# Reading a nanobody interface on CcmA

A tyrosine on a helix is the landmark of this site on the bacterial cell shape determination protein CcmA. The site also spans a set of strands, where hydrophobic and charged side chains mix with glycines in the adjoining loops.

Target sequence: MAKNEVVPQINEVNRIAGGTELRGTLITTSDIRIDGFFEGKIQTRGKVVIGENAQFIGDLFCGSADIWGKMEGNLVTGHQAGFKSKAKFEGALQCNRISIEEGAHFNGTCRMITEAEYAEMIEKYNSSARKTK

Starting nanobody: EVQLVESGGGLVQAGGFLRLSCELRGSTFRASTMAWFRQAPGKEREFVAGMSLETDYAEFVKGRFTISRDNAKSTVYLQMSSLKPEDTAIYFCARHQWIVLSTDEEDYDYWGRGTQVTVSS

Predicted structure:
Amino acid sequence: MAKNEVVPQINEVNRIAGGTELRGTLITTSDIRIDGFFEGKIQTRGKVVIGENAQFIGDLFCGSADIWGKMEGNLVTGHQAGFKSKAKFEGALQCNRISIEEGAHFNGTCRMITEAEYAEMIEKYNSSARKTK
Amino acid sequence: EVQLVESGGGLVQAGGFLRLSCELRGSTFRASTMAWFRQAPGKEREFVAGMSLETDYAEFVKGRFTISRDNAKSTVYLQMSSLKPEDTAIYFCARHQWIVLSTDEEDYDYWGRGTQVTVSS
């Protein structure tokens, strides 16, 4: 009867290793660690870490984020966004809580949002795309 | 302040070509969706071409127009060829803050002033 048994899942991590370059869309529920280059859009309920030598360009929706490296674009978190001392961020941040260590470069805007507003933004974001053939 | 500066319009004979340019100033370029719209006299503004991770074209320009970008110059281009009198319009550059391509003008938050393209028969 294994199909009816609830088995606790180990929290999985999607890791983009250093030297890796990806462009596209990543939709998952897991935590994500980026040590390479990612351009595009990410949606997860988990935590995203952008490593010290990593770069992210695009739209990032997540539960929480720790930025050690470079990010350009839109960061939207339901909970905390943290910027470590070597972080370089350019763009727009919308988050529930923010932490910026001394030395971090933050060039852009920040708007504090509730978890309800976060959910609304994801819904609007997902509905805005149009495909034409 | 975010600004879009178009250039490259003008008068051209049917069958001719033009390249429009649009520079984004005051905002991140690589993380933006850029698009061209056009408006002929007495008509509604319509999507022409857009670029994010992918490109898309309105059916009426497919095969004739090409959108491209130069990230170092924060500039998007529209290469127009096989131009027809029906292509006569004011061409607008537009920017969408999300990296999500859209043909709906209401999704674009910044607009250039437009550049006139006139194609004579």

Residues are numbered sequentially along each chain, not by an antibody scheme. Every structure here is a computed model, and every effect on binding is predicted from such models rather than measured.

At the start, the binder's CDR3 sets W98 against the target's D59, F61, N74, V76, M121 and the landmark Y125. Beside it, Q97 and I99 make backbone hydrogen bonds with the target's N74 and D59, while V100 rests on Y125 and A129. In CDR1, T28 lies against the target's E72 and E90, and R30 forms a salt bridge with E39, close to the like-charged R23. CDR2 contributes L53.

Each design is compared with its parent, the best design so far. Mutations are always in the binder, and the partners named for them belong to the target.

## W98->F and I99->G

What happens when CDR3 gets a smaller aromatic ring and, next to it, a glycine?

Prediction: The design ranks far lower. It has no reliable bound model, so its contacts are unknown. In the parent, I99 covers G40, G58 and D59. Glycine removes that side chain and frees the backbone, which may unsettle the loop, though this pair alone cannot assign blame.

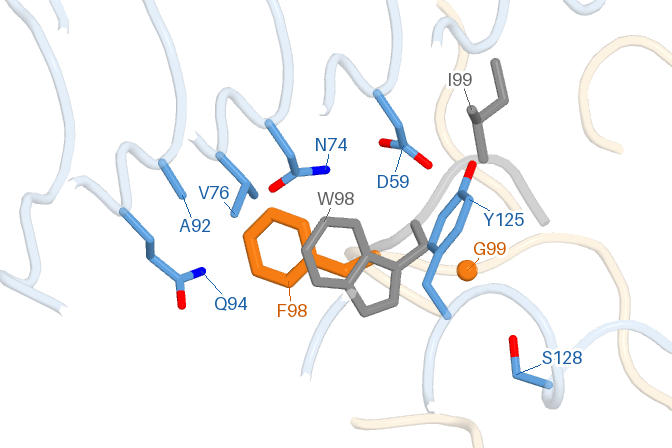
W98->F and I99->G overlaid on the parent's pose near D59, N74 and Y125, with old side chains gray, new ones orange and target residues blue. Only one of the repeated predictions is pictured each time, with dashes for its possible hydrogen bonds; a bond that most other predictions lack is treated as absent in the text.

## D107->E

Does it matter if an acidic side chain in CDR3 grows by one carbon?

Prediction: The ranking hardly moves. D107 only grazes S128, whereas glutamate reaches far enough to hydrogen-bond with it and form a salt bridge with K131. Such bonds may gain little where water competes for them. The parent stays.

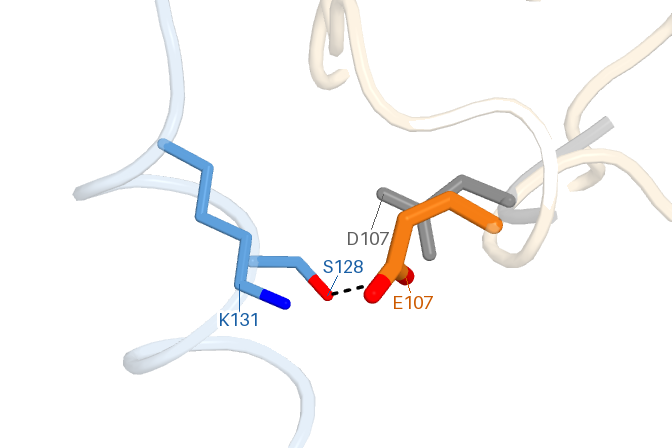
D107->E with the target's S128 and K131.

## S102->A

What if a CDR3 serine loses its hydroxyl?

Prediction: Binding is expected to be about the same. S102 has no lasting partner, and alanine merely brushes T132, so there seems little to gain or lose. The mutation is not kept.

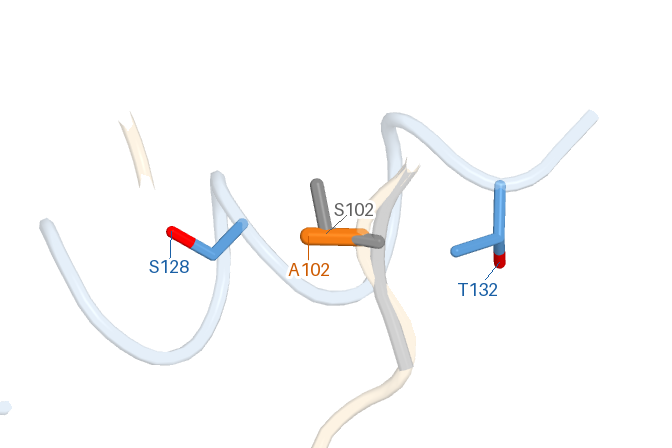
S102->A beside the target's S128 and T132.

## I99->W

How does the design fare with tryptophan in place of this CDR3 isoleucine?

Prediction: It ranks level with the parent, which stays. The broad ring keeps contact with G40 and G58 and extends to E39 and I57, and a backbone hydrogen bond to K41 joins the one to D59. Meanwhile the binder's L53 loses G40. There is evidently room for bulk, without a net reward.

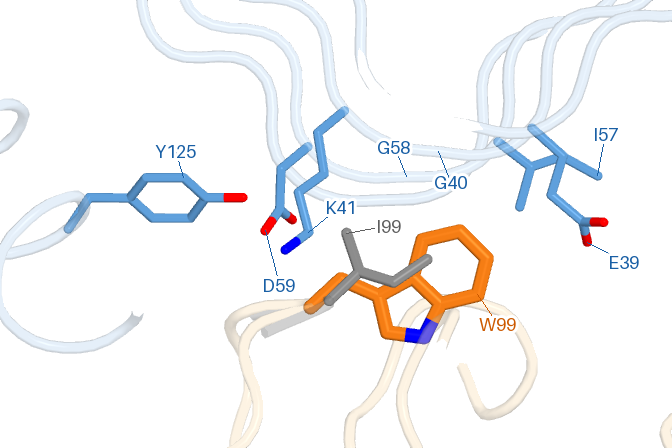
I99->W among the target's E39, G40, K41, I57, G58 and D59.

## T28->E and D104->N

What follows from adding a negative charge to CDR1 and removing one from CDR3?

Prediction: A far weaker binder is expected, and no dependable pose emerges. T28 sits against E72 and E90, so glutamate there would plausibly be repelled. D104 has no regular partner in this parent, which makes position 28 the likelier cause, though it is not tested alone.

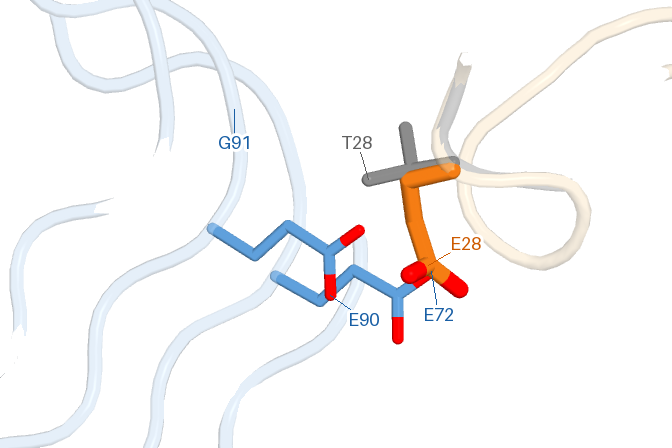
T28->E overlaid on the parent's pose near the target's E72 and E90.

## A31->Y, D56->E and I99->V

Consider a large ring in CDR1, a longer acid in CDR2 and a shorter branch in CDR3. How do they fare together?

Prediction: The design ranks far lower, with no trustworthy placement on the target. A31 lies just within reach of I57, G58, E72, G73 and N74, a space tyrosine might overfill. Valine also trims the side chain at 99, while D56 has no stable contact to lose. Their effects cannot be separated.

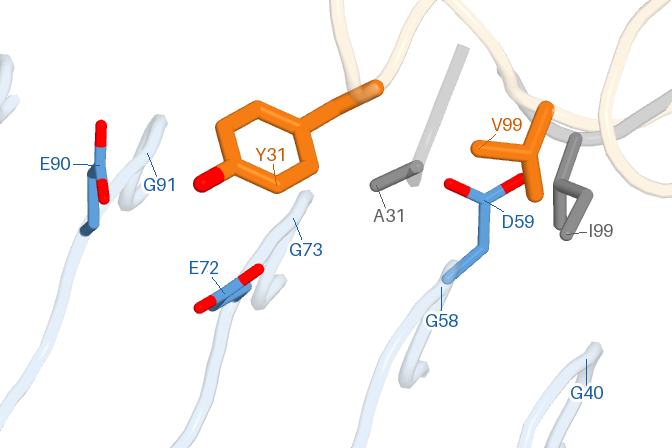
I99->V and A31->Y near the target's G40, G58, D59, E72 and G73.

## L53->H

What does a polar ring do in place of the CDR2 leucine?

Prediction: The rank is essentially unchanged. Histidine lies against G24, E39 and G40 just as leucine does, suggesting that similar size is enough in this parent. Leucine stays.

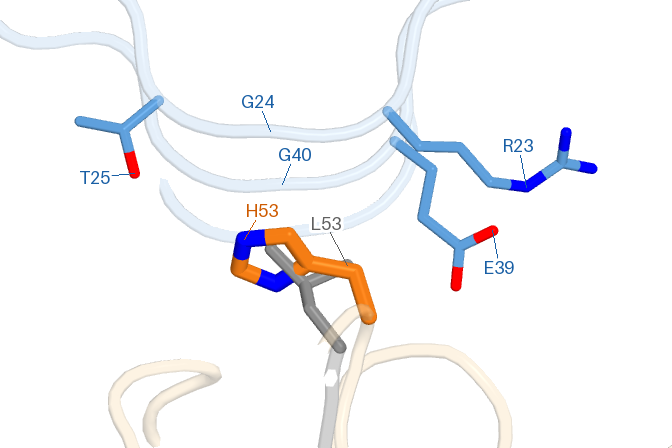
L53->H against the target's G24, E39 and G40.

## W98->F and I99->S

What if phenylalanine at 98 is paired with serine at 99?

Prediction: This design is expected to bind about as well as the parent, and is not adopted. F98 keeps tryptophan's partners except M121. S99 gives up isoleucine's packing but makes backbone hydrogen bonds with both K41 and D59, and the binder's A31 settles against G58.

The earlier F98 design differs only in having glycine at 99, so that glycine accounts for the gap between them. Perhaps it leaves the backbone too flexible.

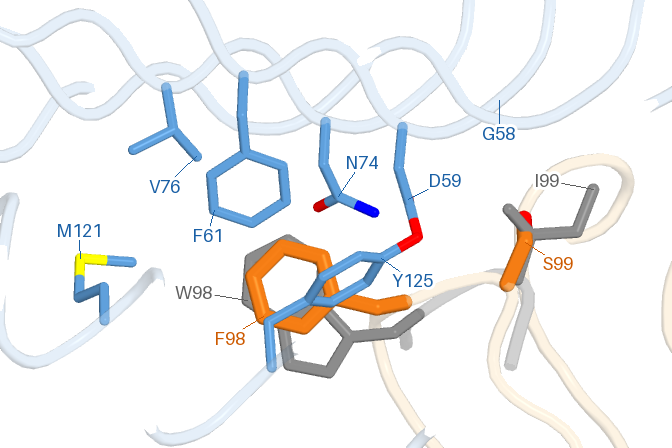
W98->F and I99->S with the target's D59, F61, N74, V76, M121 and Y125.

## Q97->S

How much changes when a CDR3 glutamine becomes the shorter serine?

Prediction: Binding is predicted to be far worse, and the modelled placement becomes uncertain. Q97 makes a backbone hydrogen bond with N74, which serine could in principle make too, so that contact does not explain the drop. The longer side chain may help support the loop.

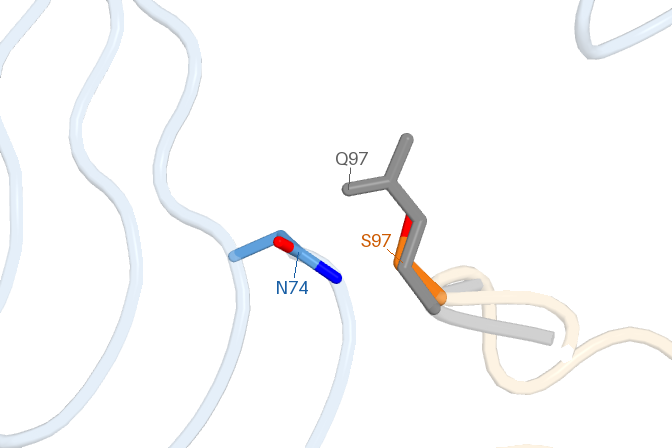
Q97->S beside the target's N74.

## L53->A, D56->R and I99->D

What comes of shrinking one CDR2 residue, reversing another's charge and putting an acid into CDR3?

Prediction: The design ranks lower. Alanine loses leucine's contacts with G24, E39 and G40. D99 makes backbone hydrogen bonds with K41 and D59, but sheds isoleucine's packing and brings a negative charge near D59. New hydrogen bonds, from R56 to the T132 backbone and from the binder's Q97 to N74, apparently fail to compensate.

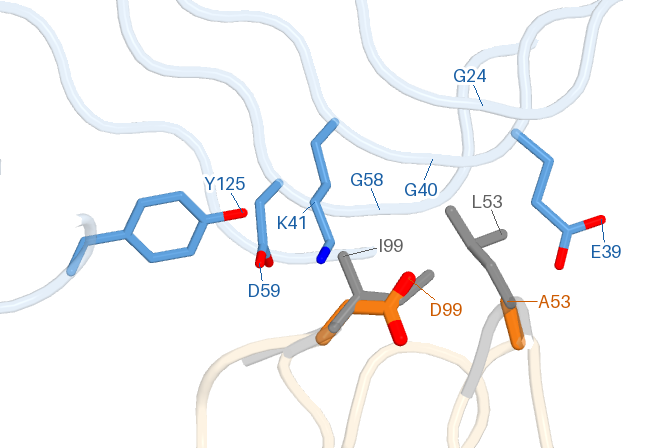
I99->D and L53->A with the target's G24, E39, G40, K41 and D59.

## D56->V, I99->K and D104->T

What if two aspartates become neutral and position 99 turns positive?

Prediction: The result ranks far below the parent, without a credible bound structure. Neither aspartate has a persistent target contact in the parent. Lysine at 99 might seem suited to D59, but it would also lie near K41. Repulsion is one possible cause among these untangled only by further tests.

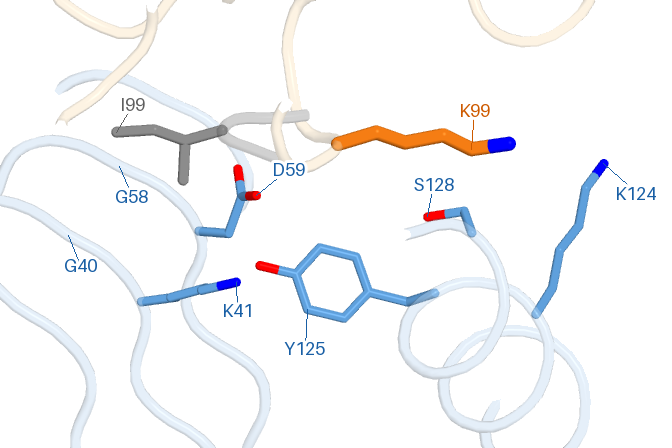
I99->K overlaid on the parent's pose near the target's G40, K41, G58 and D59.

## L53->G and L101->I

How does the binder respond to glycine in CDR2 and a leucine isomer in CDR3?

Prediction: It is expected to be a far weaker binder, and no pose can be trusted. Glycine removes the side chain covering G24, E39 and G40 and may loosen CDR2. L101 has no consistent partner, so suspicion falls mainly on position 53, without proof.

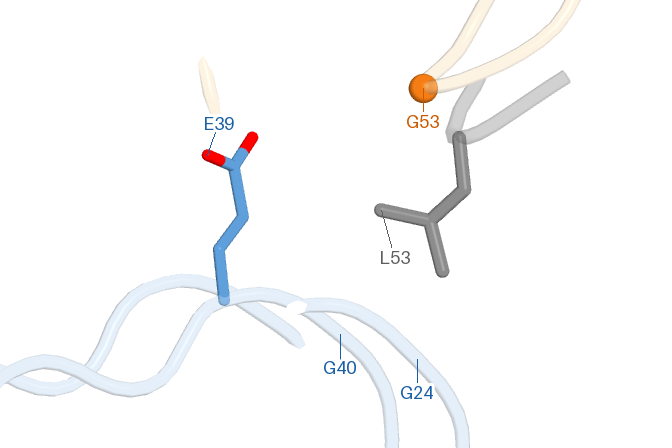
L53->G near the target's G24, E39 and G40.

## S52->N and I99->S

What happens when serine at 99 comes with an asparagine in CDR2?

Prediction: The design ranks higher and becomes the parent. S99 trades isoleucine's packing for contact with K41 and makes backbone hydrogen bonds with K41 and D59. Position 52 has no sustained target contact before or after, but neighbouring L53 shifts from G24 and G40 toward R23. Asparagine may reshape CDR2, although neither mutation can be credited alone.

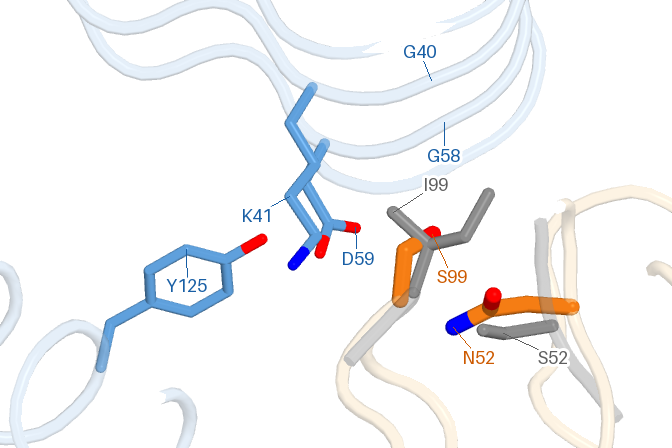
I99->S and S52->N, shown with the target's G40, K41, G58 and D59.

## A31->S

What does adding a hydroxyl to this CDR1 alanine do?

Prediction: The nanobody is predicted to bind better. Alanine simply rests against E72. Serine keeps that contact and adds both backbone and side-chain hydrogen bonding, while the binder's Q97 comes to lie against N74. A small hydrogen-bond donor appears well matched to this carboxylate. S31 is carried forward.

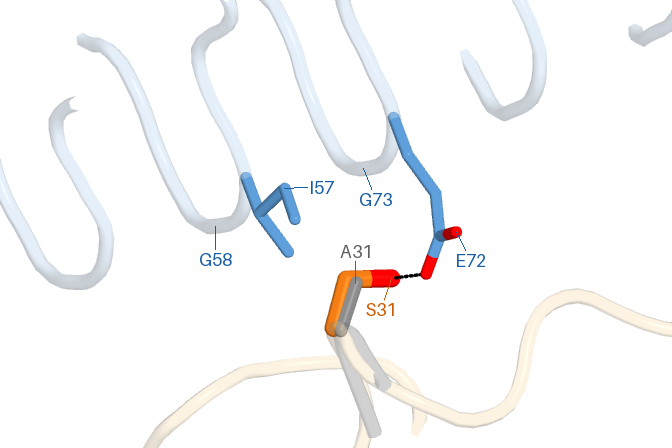
A31->S with the target's I57, G58, E72 and G73.

## S31->A, W98->F and S99->F

What if alanine returns to CDR1 and CDR3 takes two adjacent phenylalanines?

Prediction: A weaker binder is expected. A31 loses the hydrogen bonds to E72, and F98 no longer reaches V76 or M121. F99 covers G40, K41 and G58 but drops the backbone bond to K41. The binder's R30 also loses its packing against E39 and its backbone bond to E72. Undoing the serine at 31 probably explains part of the decline, and the parent stays.

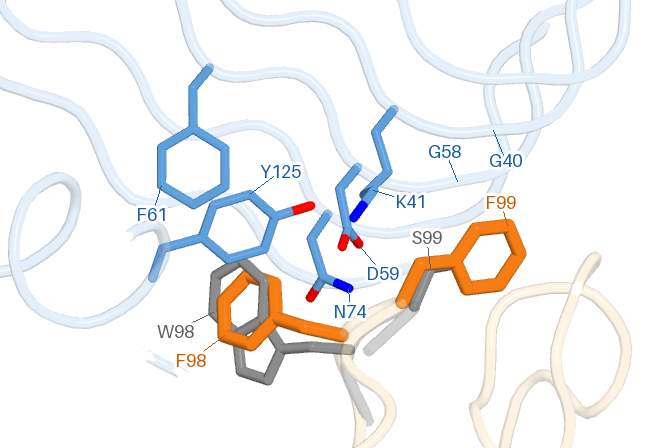
W98->F and S99->F with the target's G40, K41, G58, D59, F61 and Y125.

## S99->L, L101->I and D104->N

How does CDR3 fare with leucine at 99, isoleucine at 101 and a neutral amide at 104?

Prediction: This design ranks higher and is the new parent. L99 preserves the backbone bonds to K41 and D59 while nestling against G40, K41, G58 and D59. Glycines leave the main chain exposed, a surface leucine can cover. Position 101 stays marginal, brushing T132.

N104 gives up a salt bridge that D104 makes with K131 in the outgoing parent, and the binder's R30 and Q97 lose packing against E39 and N74. Leucine is the likeliest source of the gain, but it is not isolated.

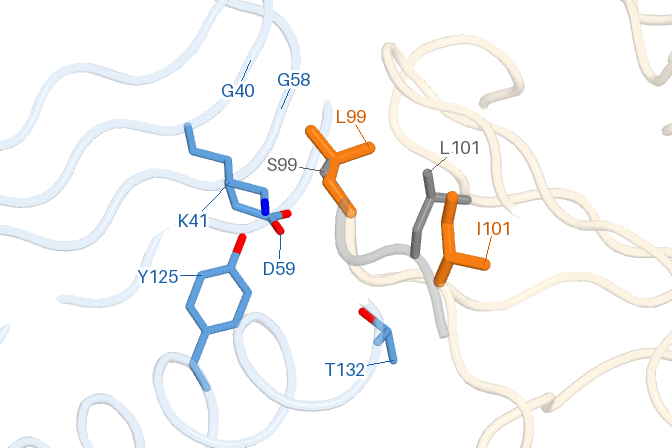
S99->L and L101->I with the target's G40, K41, G58, D59 and T132.

## L53->H

What does histidine at 53 in CDR2 do in the current parent?

Prediction: Here the design ranks lower, so leucine stays. Histidine keeps leucine's contact with E39 and adds G40, and the binder's Q97 regains packing against N74. These contacts do not explain the loss. The same mutation was neutral earlier, so its effect seems to depend on the surrounding residues.

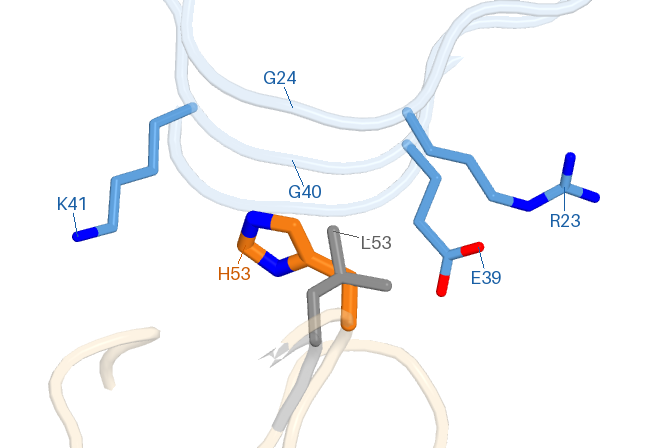
L53->H with the target's R23, G24, E39, G40 and K41.

## What this target wants

The best design carries A31->S, S52->N, I99->L, L101->I and D104->N. It ranks far higher than the start, and its interface is modelled with confidence.

Final nanobody: EVQLVESGGGLVQAGGFLRLSCELRGSTFRSSTMAWFRQAPGKEREFVAGMNLETDYAEFVKGRFTISRDNAKSTVYLQMSSLKPEDTAIYFCARHQWLVISTNEEDYDYWGRGTQVTVSS

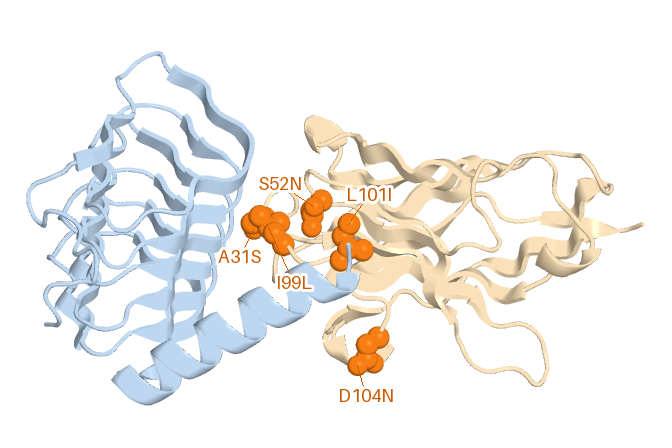
The final complex, with the target pale blue, the binder pale orange and side chains that differ from the start as orange spheres.

The predictions favor an interface centred on CDR3. Glutamine at 97 hydrogen-bonds with the target's N74. An aromatic at 98 spans F61 and Y125, with tryptophan also reaching M121. At 99, leucine combines backbone bonds to K41 and D59 with cover for G40 and G58, though serine and tryptophan are also accommodated. V100, never varied, rests on the helix.

In CDR1, the predictions favor a small hydroxyl at 31 facing E72, the only gain traced to a single mutation. The neutral T28 beside E72 and E90 is retained, as is R30 with its salt bridge to E39. In CDR2, they favor leucine at 53. The changes tried at 102 and 107 make little difference.

The clearest things to avoid are serine at 97 and glycine at 99. Designs with a charge at 99, an acid at 28, a large ring at 31 or a very small residue at 53 also rank lower, though each of those comes with other mutations.